Side-chain preferences of a nanobody designed against an ExbD/TolR family protein

The target was an ExbD/TolR family protein from Christiangramia, or possibly one domain of it: MNSQTHIQTSEAFYINIFINAEEVYYVESEKTEIDNIEQKVSAIIRNKPFKIDQPVIYRIFADRNLPMATLIDLDRKLQEAYSENISRERYLLNTVEMNIDG

The starting nanobody, numbered sequentially like the target, was: QVQLVESGGGLVQAGGTLKLSCAASGSISSIIDMAWYRQAPGKQRELVASIWSNGEINYADSVKGRFTISKDNAENTLYLRMNSLKPEDTAVYYCKAFVIVGGDARNYWGQGTQVTVSS

Predicted structure:
């Protein structure tokens, strides 16, 4: 039974979203088209293991040079994914290296 | 910085089982998620399985039902148990850690371990 030994002991359930300099989006490590973000995030929340009083937090890791409009569009998609307000944590990074072709 | 060392590869007959290990050391707290990739000769490196920071697991369609990814947080070790191996699974298998450090999001890779499945 692996689920208990592999879950981090964080109090919050984080959903990590990454946007690189080319405006390529990732939900966790999965490349996700902007129009599919709502479906992907909704599925993660729907399939979340139950834990009493556990907050859900979006962590958004974005290239610091992205236009504000890009971040606003993402926020709209996240609001569509879940009707209740979910807290956002936003991190502006120098580099977001999600491309793994090597 | 993070160091990743894979082990457990080898030669196995079709239908066999292998368990790969990836020991992580260094700046362990900087790791966001970990994954296994593989690269067969003449092909691009492809995702095999990943564990997200929230505990969710993803598999490539070609390995679903046969491979199991897991992580031992106490030992900072990522595993891949590979059952029902096929010749098509022959590849160098790489451990990857996605890391946030110094204002950058970066991938760190292990050296790779060879898996060869004979018919």
């Amino acid at each position: 039974m692996n689920s208990q030994t592999h879950i981090q002991t964080s109090e919050a359930f984080y959903i990590n979203i990454f946007i690189n300099a080319e405006e390529v989006y990732y939900v966790e490590s999965e490349k996700t088209e902007i129009d599919n973000i709502e479906q992907k995030v909704s599925a993660i929340i729907r399939n979340k293991p139950f834990k009493i009083d556990q907050p859900v937090i979006y962590r958004i890791f974005a290239d610091r040079n992205l236009p504000m409009a890009t971040l606003i569009d993402l926020d709209r998609k996240l609001q569509e994914a879940y009707s209740e307000n979910i807290s956002r944590e936003r991190y502006l990074l120098n580099t977001v290296e999600m491309n793994i072709d090597g | 910085q993070v160091q990743l060392v894979e082990s457990g590869g080898g030669l196995v007959q079709a239908g066999g089982t292998l368990k790969l290990s990836c020991a992580a050391s260094g700046s362990i707290s900087s790791i966001i998620d970990m994954a296994w990739y593989r690269q067969a000769p003449g092909k691009q490196r492809e995702l095999v399985a990943s564990i997200w920071s929230n505990g969710e697991i993803n598999y490539a369609d070609s390995v679903k039902g046969r491979f199991t990814i897991s992580k031992d947080n106490a030992e900072n070790t990522l595993y891949l148990r590979m059952n029902s191996l096929k010749p098509e699974d022959t590849a160098v298998y790489y451990c990857k850690a996605f890391v946030i450090v110094g204002g950058d999001a970066r991938n760190y890779w292990g050296q790779g371990t060879q898996v060869t499945v004979s018919s």

All structures and effects on binding were computed, and none was measured.

The first variant put proline in place of Ile100 in the binder's CDR3, and it ranked far lower than the starting design. Isoleucine had rested against target Phe61, whereas the variant had no reliable pose. Proline probably gave up that hydrophobic contact while also constraining the loop's backbone.

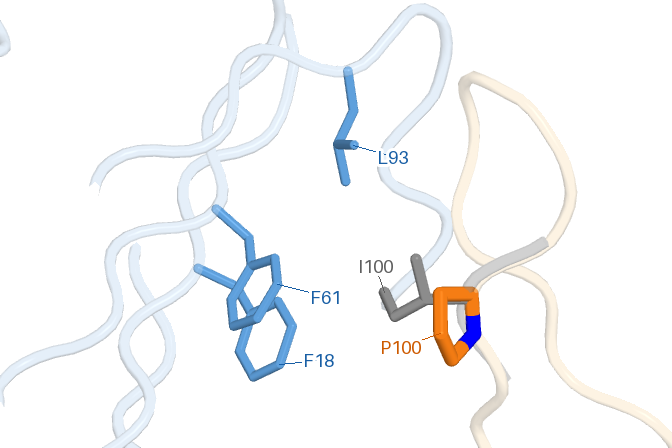
Proline (orange) in place of binder Ile100 (gray), overlaid on the earlier pose, with target Phe18, Phe61 and Leu93 (blue). These views use one predicted model apiece and draw its polar contacts as dashes; a bond that most other predictions lack is treated as absent in the text.

Phenylalanine in place of Ala105, also in CDR3, was predicted to destabilize the complex. Alanine had touched target Val96 and formed backbone-to-backbone hydrogen bonds with target Thr95 and Glu97. The variant could not be placed confidently, perhaps because such closely paired backbones left no room for a ring.

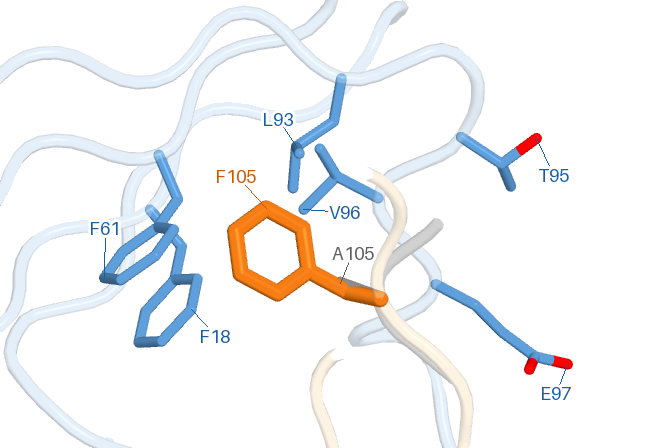
Phenylalanine in place of binder Ala105, overlaid on the earlier pose, with target Phe18, Thr95, Val96 and Glu97.

Serine in place of CDR3 Asp104 left the ranking about the same. It kept the packing on target Thr95 and the hydrogen bond to that residue's backbone, but lost the bond to its side chain, while binder Arg106 gained contact with target Glu97. The negative charge appeared dispensable, but the swap was not kept.

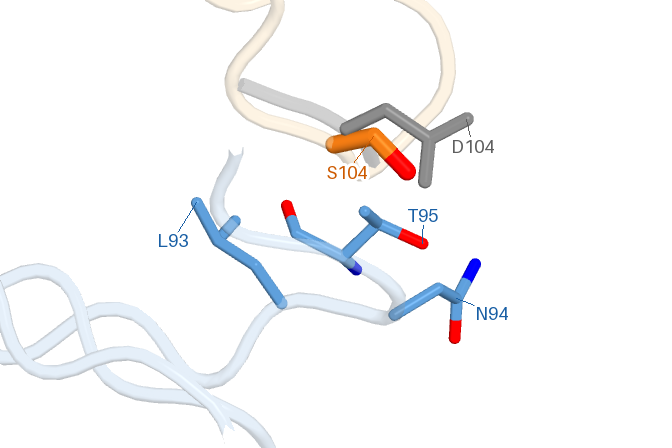
Serine in place of binder Asp104, with target Leu93, Asn94 and Thr95.

Tryptophan in place of Ser53 in CDR2 gave a large predicted loss. Serine had formed hydrogen bonds with target Asn16 and Glu28, and no dependable pose emerged with tryptophan. The indole was probably too bulky for this polar site.

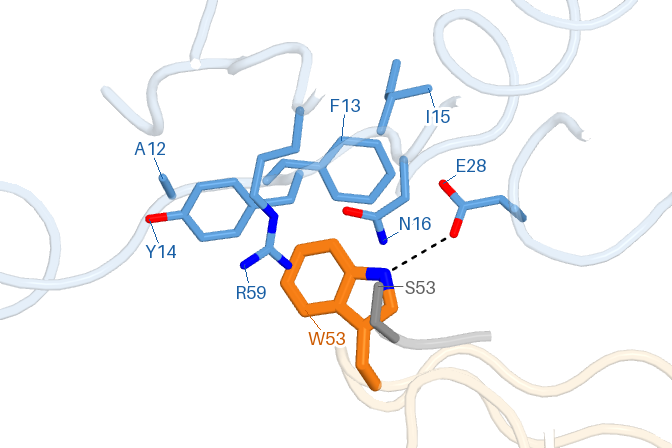
Tryptophan in place of binder Ser53, with target Asn16, Glu28 and Arg59.

With proline in place of the neighbouring Asn54, the design ranked lower. Asparagine had lain against target Phe13, but the variant's placement was uncertain. Proline may have prevented the CDR2 turn from taking the shape that this contact required.

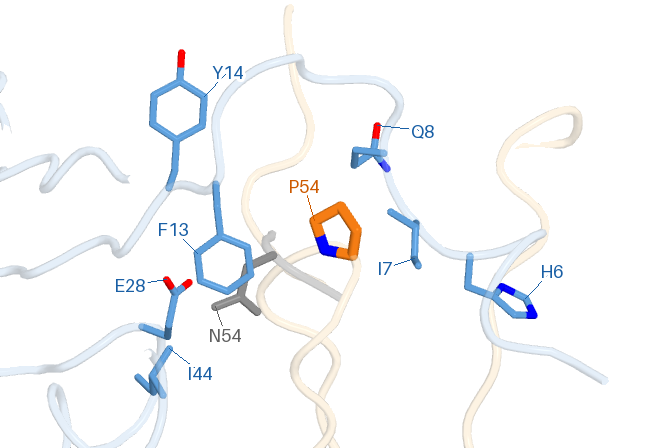
Proline in place of binder Asn54, overlaid on the earlier pose, with target Phe13, Tyr14 and Ile44.

Tyrosine in place of CDR3 Asp104 was predicted to destabilize the complex. Aspartate had hydrogen-bonded to target Thr95, while tyrosine yielded no trustworthy pose. Since serine had been tolerated, size was a likelier cause than the loss of charge.

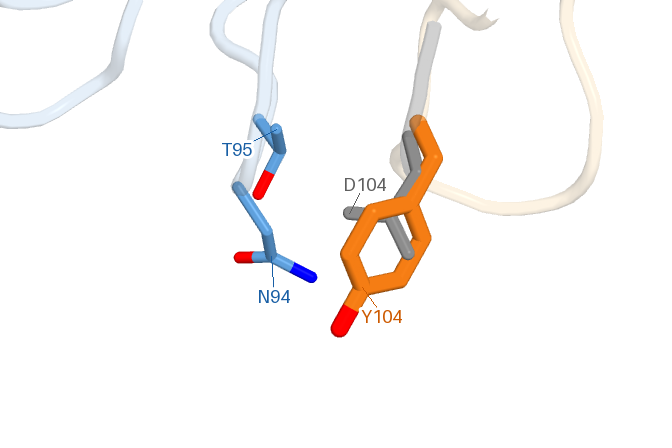
Tyrosine in place of binder Asp104, with target Asn94 and Thr95.

Arginine in place of Phe98 in CDR3 brought a predicted loss. The phenyl ring had sat against target Phe18 and Met98, and the arginine variant had no well-defined pose. A charged group was probably costly to bury against these nonpolar side chains.

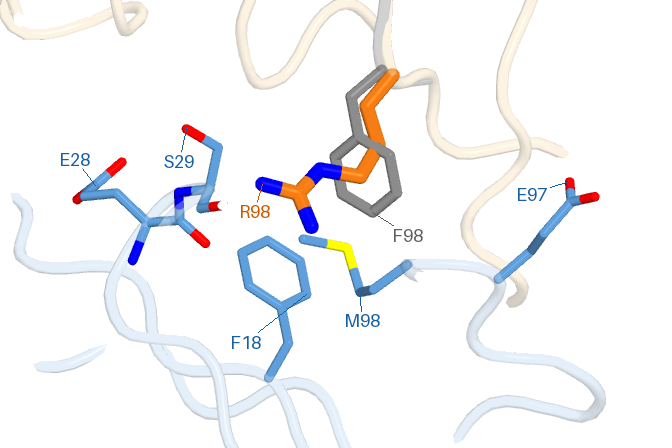
Arginine in place of binder Phe98, overlaid on the earlier pose, with target Phe18, Ser29 and Met98.

Aspartate in place of CDR2 Ser53 was predicted to stabilize the complex, and this variant became the working design. It kept the hydrogen bond to target Asn16 and added a salt bridge with target Arg59, although the bond to target Glu28 gave way to a close approach of like charges. Binder Ile100 and Ala105 also gained contact with target Phe18. The salt bridge and added packing presumably outweighed the repulsion.

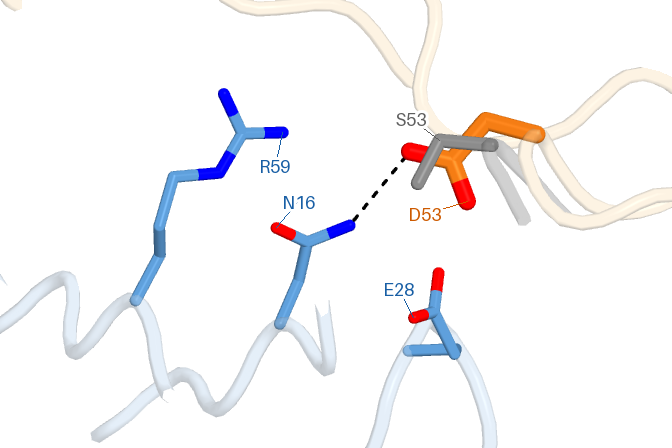
Aspartate in place of binder Ser53, with target Asn16, Glu28 and Arg59.

A variant with glutamine in place of CDR2 Asn54 ranked far lower than the working design. Asparagine had contacted target Phe13, but with glutamine the binder could not be positioned reliably. The two share an amide and differ by one methylene, which suggested a tight geometric requirement.

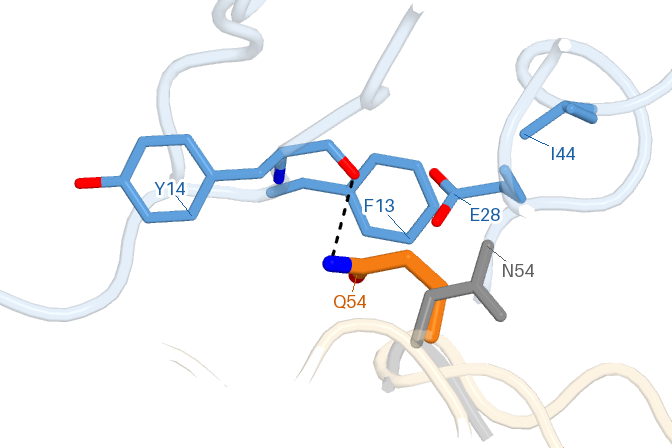
Glutamine in place of binder Asn54, with target Phe13, Tyr14 and Ile44.

Leucine in place of CDR2 Asp53 produced a large predicted loss. Its side chain could supply neither the hydrogen bond to target Asn16 nor the salt bridge with target Arg59, and the pose was uncertain. Taken with the tryptophan result, this pointed to a need for a small polar residue.

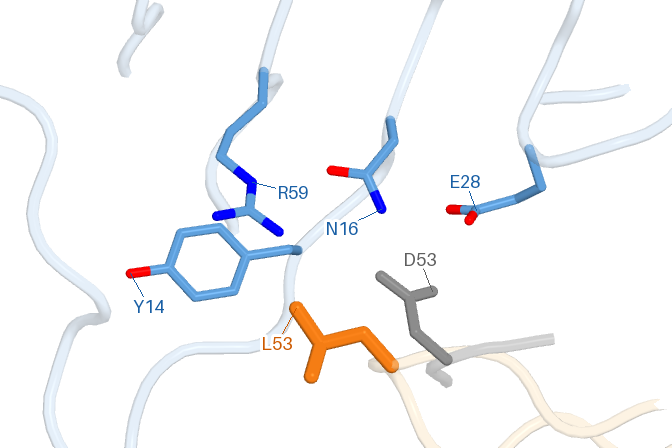
Leucine in place of binder Asp53, with target Asn16, Glu28 and Arg59.

Serine in place of Asp104, now in the binder carrying Asp53, made no appreciable difference to the ranking. Both residues touched target Thr95 and bonded to its backbone. This time serine added a bond to the threonine side chain, and binder Arg106 again met target Glu97. These additions brought no evident benefit, and Asp104 stayed.

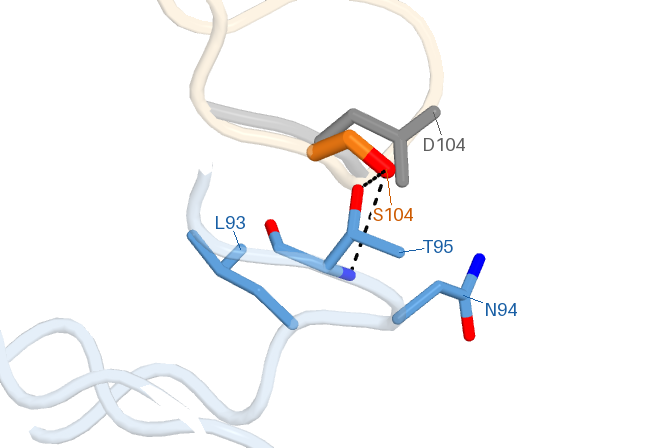
Serine in place of binder Asp104, with target Leu93, Asn94 and Thr95.

Leucine in place of CDR3 Phe98 gave a predicted gain and was carried forward. It preserved the contacts with target Phe18 and Met98 and also reached target Ser29, while binder Arg45 gained a hydrogen bond to the backbone of target Ile100. Unlike arginine, leucine kept the site nonpolar, and its smaller, branched shape may have fitted better than a flat ring.

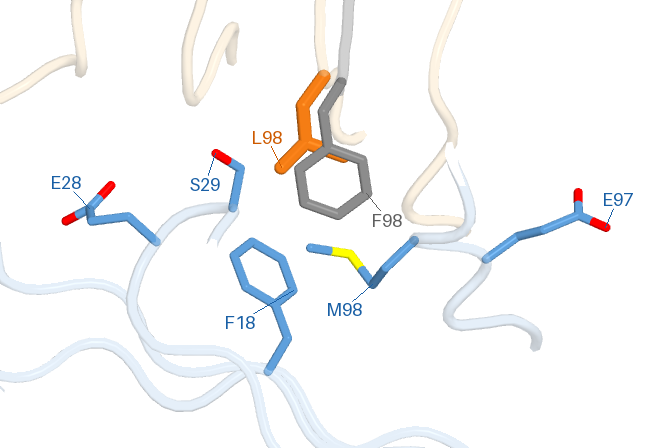
Leucine in place of binder Phe98, with target Phe18, Ser29 and Met98.

Glutamine in place of CDR3 Asn107 was predicted to destabilize the complex strongly. Asparagine had hydrogen-bonded to the backbone of target Met98, whereas glutamine only grazed target Glu97 in a shifted pose. The bonds from binder Asp33 to target Ser29 and from binder Arg45 to target Ile100 were lost. In exchange, binder Trp52 met target Phe18 and Ser29, binder Asn54 bonded to target Glu28, and binder Asp53 no longer lay close to that glutamate. These changes evidently did not compensate for an amide that was probably too long to keep the backbone bond.

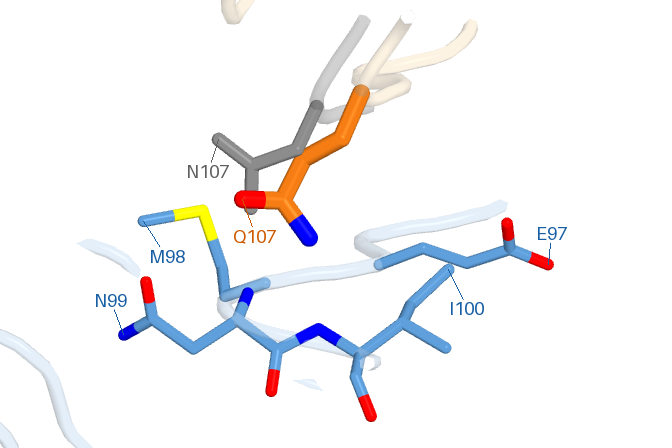
Glutamine in place of binder Asn107, with target Glu97, Met98 and Asn99.

With asparagine in place of Asp33 in CDR1, the design ranked far lower. Aspartate had hydrogen-bonded to target Ser29, but asparagine made no consistent contact and the binder adopted a different pose. As the two are similar in size, the carboxylate itself, a stronger hydrogen-bond acceptor, seemed to matter.

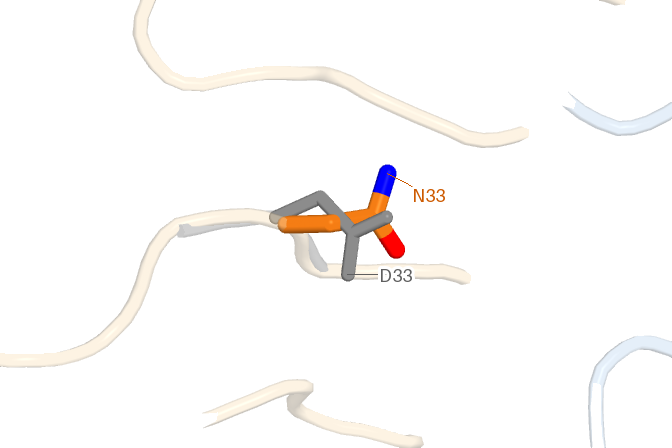
Asparagine in place of binder Asp33, with the earlier binder overlaid on the new pose and no target residue near enough to draw.

Glutamine in place of CDR1 Ser30 was predicted to be roughly neutral and was not retained. Either residue only brushed target Arg59, as might be expected at the rim of the interface.

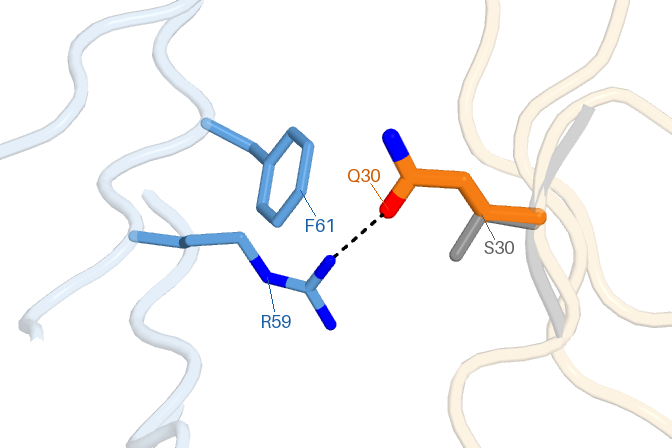
Glutamine in place of binder Ser30, with target Arg59 and Phe61.

The variant with methionine in place of Glu56 in CDR2 ranked higher and became the working design. Glutamate had scarcely reached target Ile44, whereas methionine settled against target Phe13 and the helix residue Asn47. Elsewhere, binder Lys96 gained a hydrogen bond to target Ser29, and binder Asp33 came near the like-charged target Glu28. Binder Arg45 lost its bond to target Ile100, and binder Leu98 its contact with target Ser29. A flexible nonpolar chain probably suited the target's Phe13 ring better than a carboxylate did.

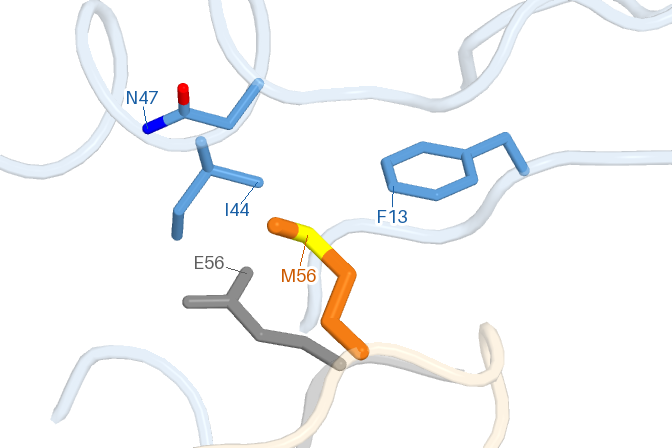
Methionine in place of binder Glu56, with target Phe13, Ile44 and Asn47.

Tyrosine in place of the binder's Ile100 in CDR3 brought neither a predicted gain nor a loss. It kept the contact with target Phe61 and traded target Phe18 for Tyr91 and Leu93, while binder Asn107 gained a backbone-to-backbone bond with target Glu97. One set of hydrophobic contacts apparently served as well as the other, and isoleucine remained.

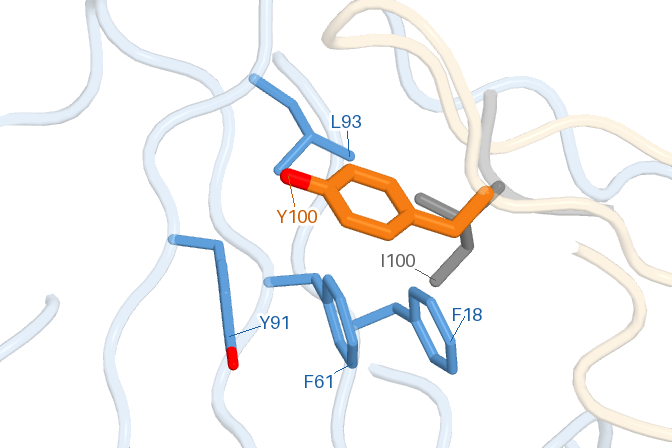
Tyrosine in place of binder Ile100, with target Phe18, Phe61, Tyr91 and Leu93.

Histidine in place of CDR2 Asn54 ranked lower. It still touched target Phe13 and added target Ile44, but lacked the hydrogen bond that asparagine now made to the backbone of target Tyr14. The pose shifted, and binder Met56 lost contact with target Asn47. Like proline and glutamine, histidine seemed unable to reproduce asparagine's fit in this turn.

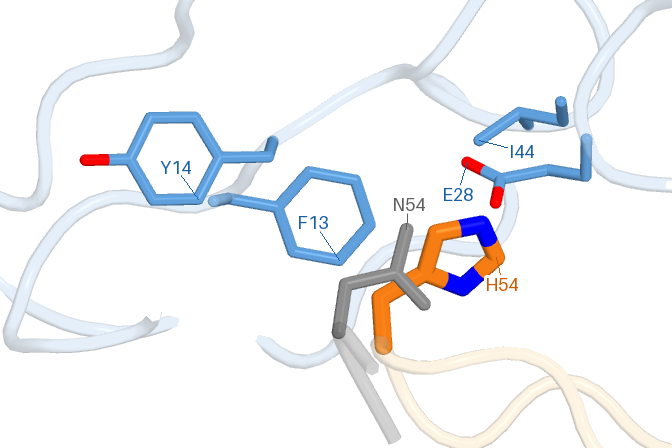
Histidine in place of binder Asn54, with target Phe13, Tyr14 and Ile44.

The best design carried aspartate in place of Ser53, methionine in place of Glu56 and leucine in place of Phe98. It ranked far higher than the starting nanobody, and its interface was predicted with confidence. Its sequence was: QVQLVESGGGLVQAGGTLKLSCAASGSISSIIDMAWYRQAPGKQRELVASIWDNGMINYADSVKGRFTISKDNAENTLYLRMNSLKPEDTAVYYCKALVIVGGDARNYWGQGTQVTVSS

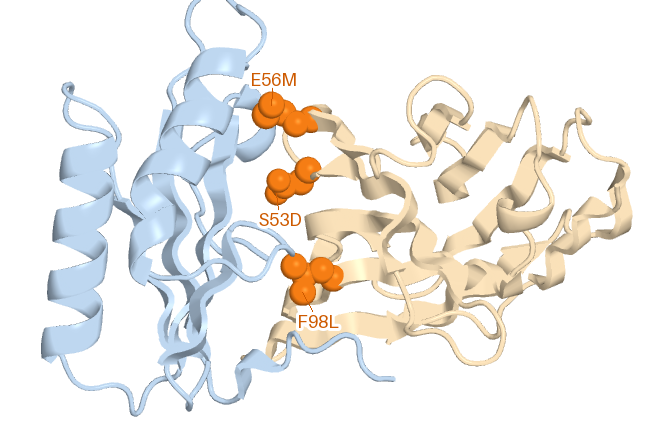
The final complex, with the target in pale blue, the binder in pale orange and the swapped side chains as orange spheres.

Overall, the predictions favored a CDR3 that paired with the target's backbone, with binder Gly103 and Ala105 bonding along target Asn94 to Glu97, and binder Asn107 to target Met98 and Asn99. Compact residues suited this stretch of the binder: aspartate or serine at 104, alanine at 105 and asparagine at 107. The nonpolar surface around target Phe18, Phe61 and Met98 favored leucine at binder position 98 and accepted isoleucine or tyrosine at 100. Binder Tyr37 and Trp109 lay against target Ile100, binder Trp52 against target Glu28 and Ile44, and binder Arg106 formed a salt bridge with target Glu97, although none of these was varied.

In the other binder loops, the predictions favored aspartate at 33 for target Ser29, aspartate at 53 for target Asn16 and Arg59, asparagine at 54 for target Phe13 and Tyr14, and methionine at 56 for target Phe13 and Asn47. They disfavored proline at binder positions 54 and 100, bulky side chains at 53, 104 and 105, histidine at 54 and arginine at 98. Even conservative swaps were best avoided at binder positions 33, 54 and 107, where removing a charge or adding one methylene brought a large predicted loss.